# Interface swaps in a nanobody against a duck C-type lectin domain

The surface covered by the nanobody lay on a C-type lectin domain-containing protein from Anas. It centred on a loop of consecutive proline, threonine, arginine and tyrosine residues, bordered by strands carrying both acidic and basic side chains.

Target sequence: MAVCLSVCLSADGGGCELCPVGWTLHRRKCFWVTSKSSSWRESRENCSHQRAQLLVPEDQGELDFLNRVIQKPTRYFWIGLSQPSVGMAWTWLDGSRLDQSRFNLSTPNASGACGALREDRIISETCGSALAWICQKEAVLL

Starting nanobody (VHH): DVQLQESGGGLVQAGGSLRLSCAASGSLLSFHTVGWWRQAPGKEREFVARIFRDGDISLADSVKGRFTISIDSAENTLALQMNRLKPEDTAVYYCFAYYDNDYWGQGTQVTVSS

Computed backbone of the complex, before any changes:
Amino acid sequence: MAVCLSVCLSADGGGCELCPVGWTLHRRKCFWVTSKSSSWRESRENCSHQRAQLLVPEDQGELDFLNRVIQKPTRYFWIGLSQPSVGMAWTWLDGSRLDQSRFNLSTPNASGACGALREDRIISETCGSALAWICQKEAVLL
Amino acid sequence: DVQLQESGGGLVQAGGSLRLSCAASGSLLSFHTVGWWRQAPGKEREFVARIFRDGDISLADSVKGRFTISIDSAENTLALQMNRLKPEDTAVYYCFAYYDNDYWGQGTQVTVSS
């Protein structure tokens, strides 16, 4: 059993928020940034095997946070965004459509592409490209 | 198997200029990112500049306005033009490329004397 061994020292009466060892906690979510690279589909499957999913950011603030903590200005990371088929809207893994007004975007959408995080911005990339990826899951509340 | 080779390092007086070059065994335009990092004695390797495949350029705050990064696609070389050099720019400079992994050159020494 992999358990986060942090001690809860909150004085505000709230519960402790726990992530697995090696995962990053932010606003009740746990994030895991890989050093390995794979296709978008394989990256999604990897997150699922860890009972997580590719990143579905709640807002630009979450992307800004990840950019600051990752500190990899030269790398791209798969996130849970894709265009399922030609002509369809860009869709997050939770089923919602990409609202381009809510996020910083660097490139126009491309048919048959997947979404990636490049610094603090969302970009499109060929789904078969080998990129690192970001998994998310809910923190355990104690 | 990616091979990167830097050249152009050396000794220069403060205020001077140097141009670093990096040759790659494959097309530089095939990488997601190409760039330069540096490491001063006793310090961690730090970011200097990079170019993304779509041409987006970024430089570290400490070198903005003084350094310029570029790709010569005809010669397949990555360049770092360094102007108004300062003693704190003294470091080993590494050519860097990213695709499915991080690839590094062997480094070239830049020494800026006051």

Residues were numbered sequentially along each chain, without an antibody numbering scheme. Every structure and binding outcome was computed, and none came from measurement.

In the starting model, binder residues T33, W37, F47, R50, F52 and F96 surrounded target T74, while binder H32 and Y98 hydrogen-bonded to target Y76. Salt bridges flanked this centre, joining binder R50 to target E119, binder R53 to target E125, binder D54 and D56 to target R118, and binder D102 to target R75. Each mutant was built on and compared with the current lead, the best design up to that point.

## 1. F96L/D102A

The predicted verdict on F96L/D102A was greatly reduced binding. In the binder's CDR3, F96 had rested against target T74 and D102 had paired with target R75. The mutant could not be placed reliably on the target. A smaller hydrophobic side chain and a missing carboxylate may both have loosened the hold on the central loop. The starting design remained the current lead.

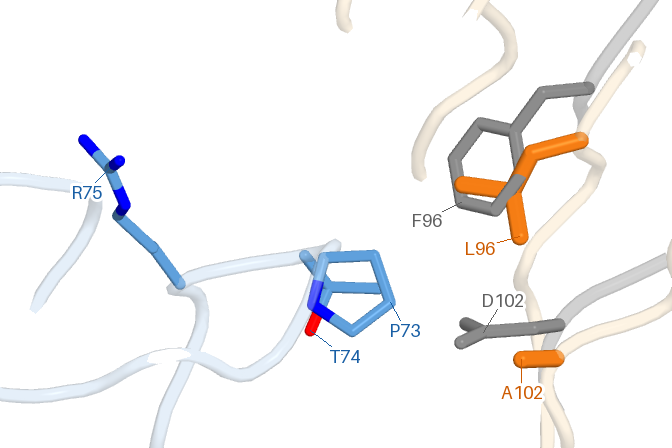
Close-up of F96L/D102A, with old side chains in gray, new ones in orange, and target P73, T74 and R75 in blue. Dashes in these pictures mark polar contacts in a single prediction; the discussion ignores those that don't recur across predictions.

## 2. Y98R/N101F

Computed affinity after Y98R/N101F was much lower. Binder Y98 had lain against target R75 and hydrogen-bonded to the backbone of target Y76, whereas binder N101 had made no lasting contact. No dependable pose emerged. An arginine beside target R75 could have caused repulsion, although a cost from the new phenylalanine could not be excluded. Neither swap was kept.

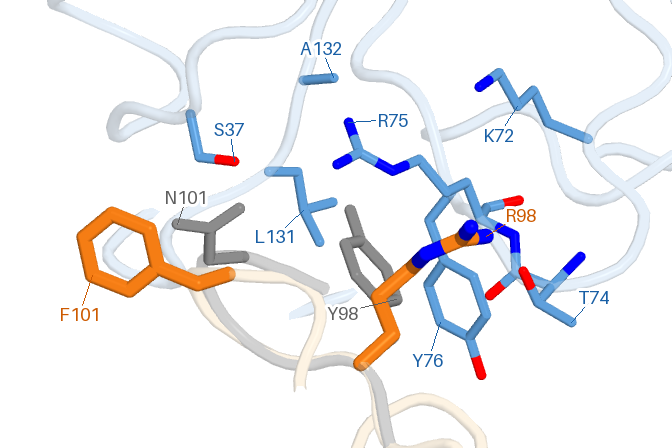
Y98R/N101F laid onto the earlier design's pose, with target residues including R75, Y76 and L131.

## 3. T33Y/F96H

The T33Y/F96H mutant was predicted to lose affinity. Binder T33 and F96 had both packed against target T74, with T33 also bonding to its backbone. In a shifted pose, Y33 bonded instead to the backbone of target P73 and R75, and H96 leaned on P73. Binder S58 gained a hydrogen bond to target E119, but binder H32 lost its backbone bond to target Y76, and binder R50 approached the similarly charged target R75. The fit around T74 had probably been disturbed, and the mutant was dropped.

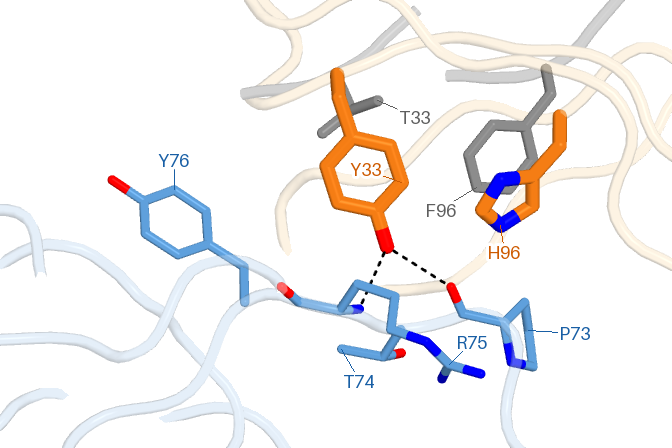
T33Y/F96H with target P73, T74, R75 and Y76.

## 4. L28I/L29S/Y99L

L28I/L29S/Y99L had essentially no effect on modelled binding. Binder positions 28 and 29, in CDR1, had no persistent contact before or after, and binder L99 only grazed target A130, as the tyrosine had. Such peripheral positions apparently tolerated these side chains. The current lead stayed unchanged.

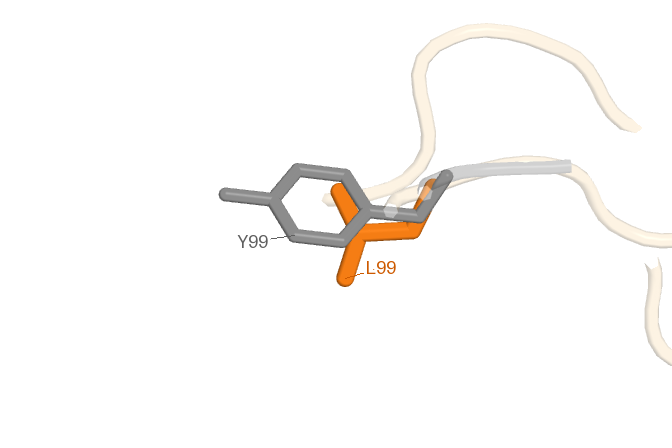
Close-up of Y99L, with no target residue near enough to be drawn.

## 5. F52M/D100L

With F52M/D100L in place, the nanobody was expected to bind far worse. The ring of binder F52, in CDR2, had contacted target T74, Y76, R118 and E119, and the backbone of binder D100 had bonded to target S37. The mutant's position on the target was uncertain. A flexible methionine may have been a poor substitute for the flat ring, or leucine may have disturbed CDR3. Both swaps were discarded.

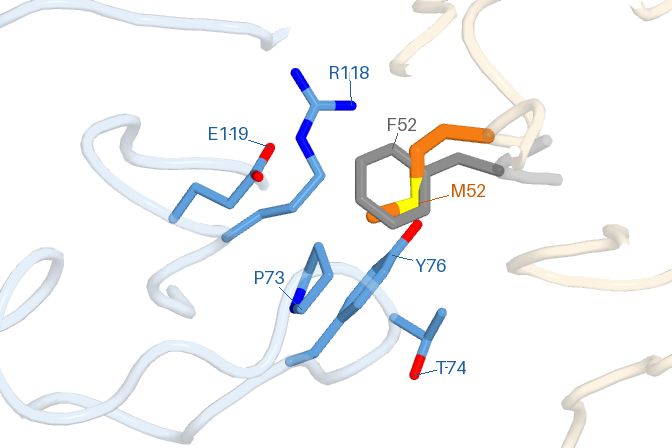
F52M with target T74, Y76, R118 and E119.

## 6. Y98L/D100I/D102E

Modelled with the target, Y98L/D100I/D102E appeared to be a much weaker binder. The original CDR3 residues had engaged target R75, Y76 and S37, and no reliable pose showed what their replacements did. Glutamate preserved the charge at binder position 102, but that was evidently insufficient alongside the lost tyrosine and the branched side chain at 100. The mutant was set aside.

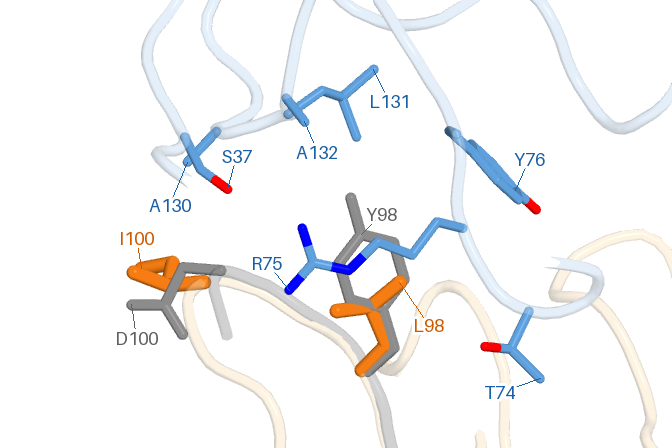
Y98L/D100I laid onto the earlier design's pose, with target residues including S37, R75 and Y76.

## 7. F31L/F52Y/D100G

The computed verdict on F31L/F52Y/D100G was improved binding. Binder Y52 kept the ring's packing against target Y76 and R118 while adding hydrogen bonds to target E119 and the backbone of P73. Binder G100 only brushed target S37 and A130, where aspartate had made a backbone bond to S37, and binder position 31 had no stable contact in either form. Binder F47 and R50 lost packing against the central loop.

A hydroxyl suited to the polar surroundings of position 52 was the likeliest explanation, although no mutant isolated it. All three swaps entered the current lead.

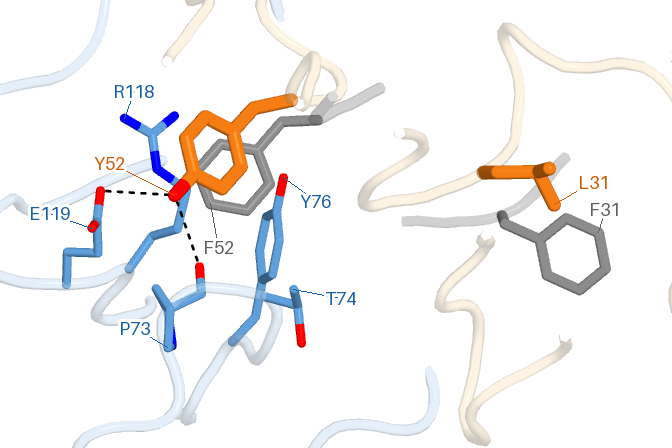
F52Y/F31L with target P73, Y76, R118 and E119.

## 8. Y52H/R53D/D102T

Predicted affinity after Y52H/R53D/D102T fell sharply. Binder H52 still contacted target R118 and E119 but lacked the tyrosine's interactions with target P73 and Y76. R53D replaced a salt bridge to target E125 with a close approach of negative charges. D102T gave up the bridge to target R75 for faint contact with P73 and T74. Poorer charge matching probably contributed much of the decline, and the swaps were not retained.

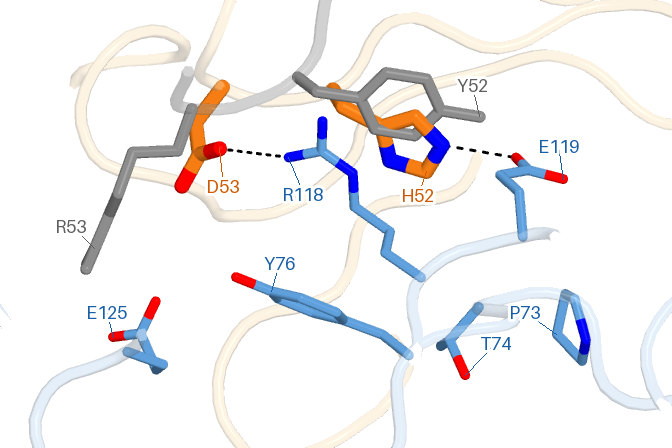
Y52H/R53D with target Y76, R118, E119 and E125.

## 9. L28I/D56E

L28I/D56E improved predicted binding. Binder D56 had paired with target R118, and the longer glutamate reached target R121 as well, despite lying near the negative charge of target E119. Binder position 28 still made no sustained contact, and L28I had already appeared in the neutral mutant 4. The added reach of E56 was therefore the more plausible cause. Both swaps were carried into the current lead.

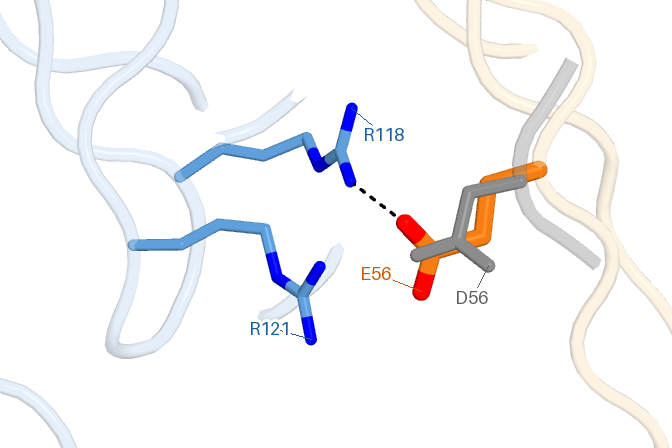
D56E with target R118 and R121.

## 10. R53I/F96Y/Y98F

With R53I/F96Y/Y98F in place, expected binding was far poorer. Binder R53 had formed a salt bridge with target E125 and a backbone bond to target Y76, while binder F96 and Y98 had covered target T74, R75 and Y76. No trustworthy pose was obtained. Removing the positive charge was a likely cost, but adding a hydroxyl at 96 or removing one at 98 could also have mattered. The current lead stood.

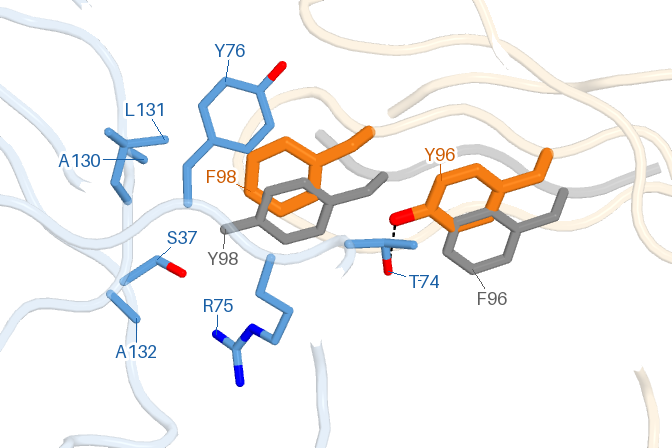
Y98F/F96Y with target residues including T74, R75 and Y76.

## 11. D54S/G100R

In the model, D54S/G100R seemed a far weaker binder. Binder D54 had hydrogen-bonded to target S106 and paired with target R118, and in the current lead the backbone of G100 had bonded to target S37. The mutant found no convincing placement. Serine could not supply the salt bridge, and a bulky arginine may have crowded the CDR3 loop. Neither swap went forward.

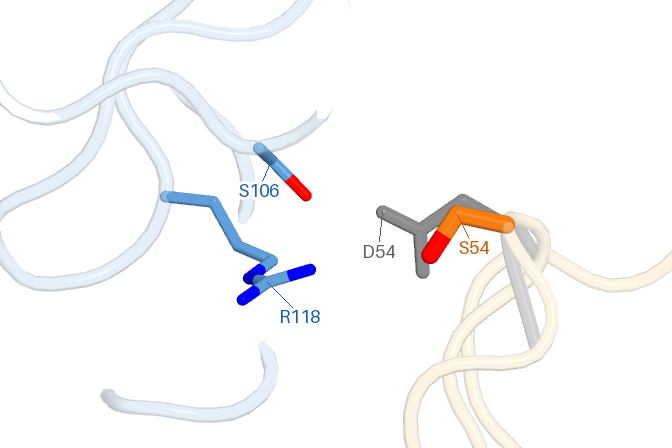
D54S with target S106 and R118.

## 12. R50S/E56Y/G100A

The modelled verdict on R50S/E56Y/G100A was reduced binding. Binder S50 bonded to the backbone of target P73 but lacked the arginine's bridge to target E119. Binder Y56 lay against target R118 in place of the bridges to R118 and R121, and binder A100 preserved the backbone bond to target S37. Binder F47 regained packing on the central loop, while binder H32 and D54 lost hydrogen bonds. The new contacts apparently did not repay the lost polar ones, and the mutant was rejected.

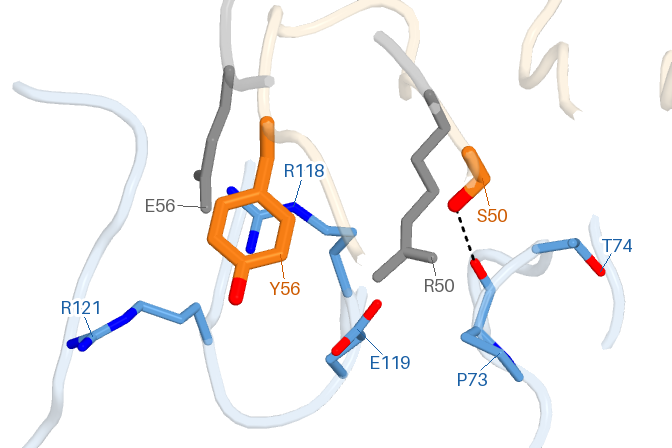
E56Y/R50S with target P73, R118, E119 and R121.

## 13. E56M/F96I

Computed affinity after E56M/F96I dropped steeply. Binder M56 touched target R118 but could not reproduce the glutamate's salt bridges. Binder I96 only skimmed target P73, whereas phenylalanine had packed against T74. Binder H32 and T33 also lost hydrogen bonds to the target, although binder W37, R50 and Y52 gained contacts. Both the charged edge and the centre of the interface seemed to have suffered, and the current lead was retained.

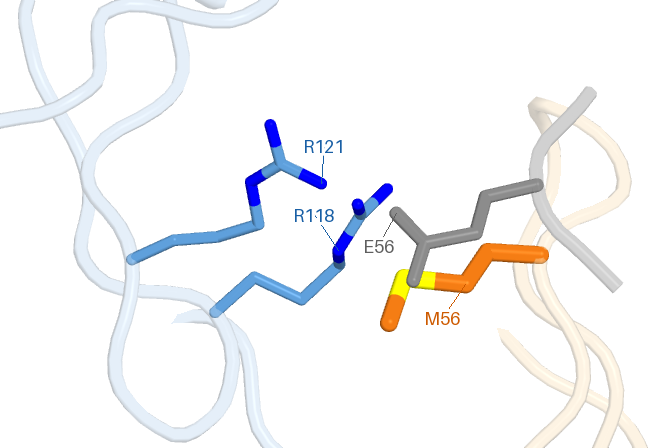
E56M with target R118 and R121.

## 14. Y52E/Y98V/D102Q

The Y52E/Y98V/D102Q mutant was predicted to lose a great deal of affinity. Both binder tyrosines had packed against target Y76, with Y52 also bonding to target P73 and E119, and binder D102 had paired with target R75. The new contacts could not be assigned with confidence. Removing the rings, neutralizing position 102 and introducing an acid near target E119 were all plausible penalties. The swaps were discarded.

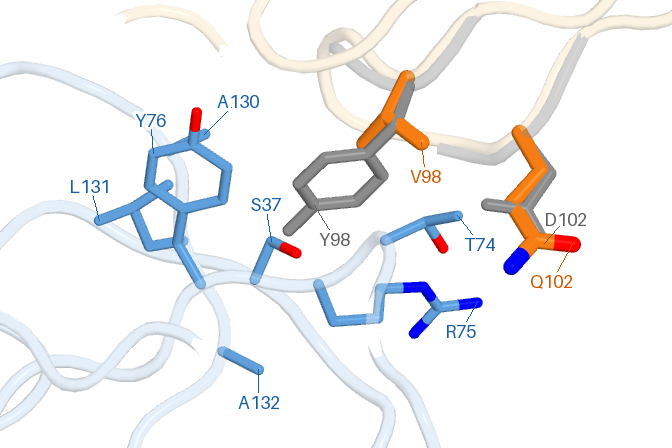
Y98V/D102Q laid onto the earlier design's pose, with target residues including T74, R75 and Y76.

## 15. Y98L/G100N

Y98L/G100N greatly weakened predicted binding. Binder L98 packed against target R75 and Y76, as tyrosine had, and also reached T74. Binder N100 made only glancing contact with target S37 and A130, without glycine's backbone bond to S37. These local changes hardly explained so large a decline. Losses farther away, including the bond from binder H32 to target E125 and the bridge from binder R50 to target E119, suggested a wider disturbance. The mutant was not kept.

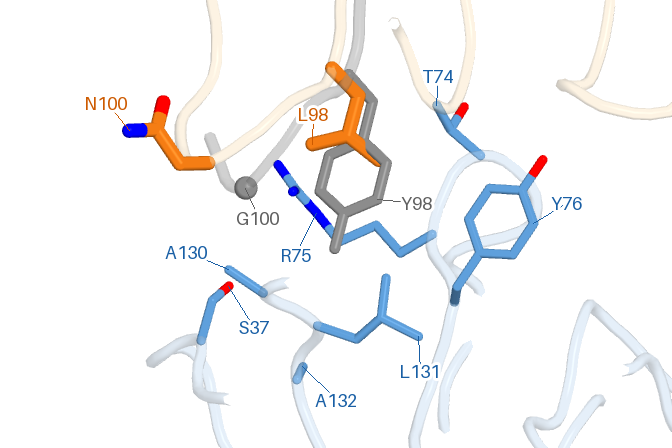
Y98L/G100N with target S37, T74, R75, Y76 and A130.

## The final design and the target's preferences

The best design was mutant 9, which carried L28I/F31L/F52Y/D56E/G100 in place of the starting residues, the last through D100G. It was predicted to bind far better than the starting nanobody, and its interface was modelled with confidence.

Final sequence: DVQLQESGGGLVQAGGSLRLSCAASGSILSLHTVGWWRQAPGKEREFVARIYRDGEISLADSVKGRFTISIDSAENTLALQMNRLKPEDTAVYYCFAYYGNDYWGQGTQVTVSS

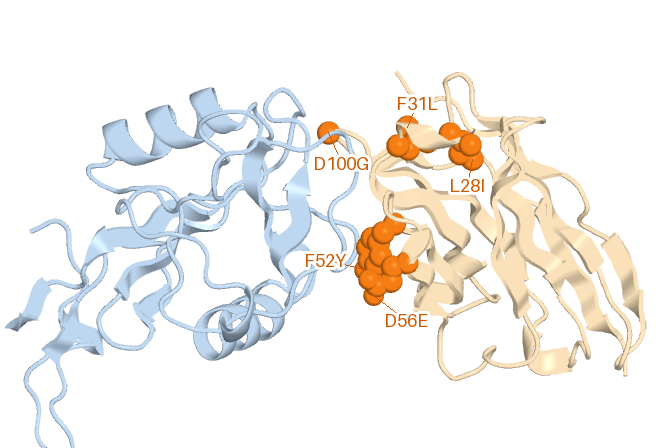
The whole final complex, with the target in pale blue, the binder in pale orange, and side chains that differ from the start as orange spheres.

The predictions favored a binder that enclosed the target's P73–Y76 loop and matched the charges around it. Because swaps always came in groups, preferences at single positions remained inferences. At the centre, the favored binder residues were a small polar T33 and aromatic W37 and F96 against target T74, with H32 and Y98 against target Y76. Tyrosine at binder position 52 combined ring packing with hydrogen bonding.

Around that centre, the predictions favored binder arginines at 50 and 53 for target E119 and E125, aspartates at 54 and 102 for target R118 and R75, and a glutamate at 56 long enough to reach target R121 too. Glycine served at binder position 100, while positions 28, 29, 31 and 99 appeared tolerant. The changes to avoid, all associated with weaker predicted binding, were removing or reversing the paired charges, replacing F96 or Y98 even conservatively, and giving up the six-membered ring at 52.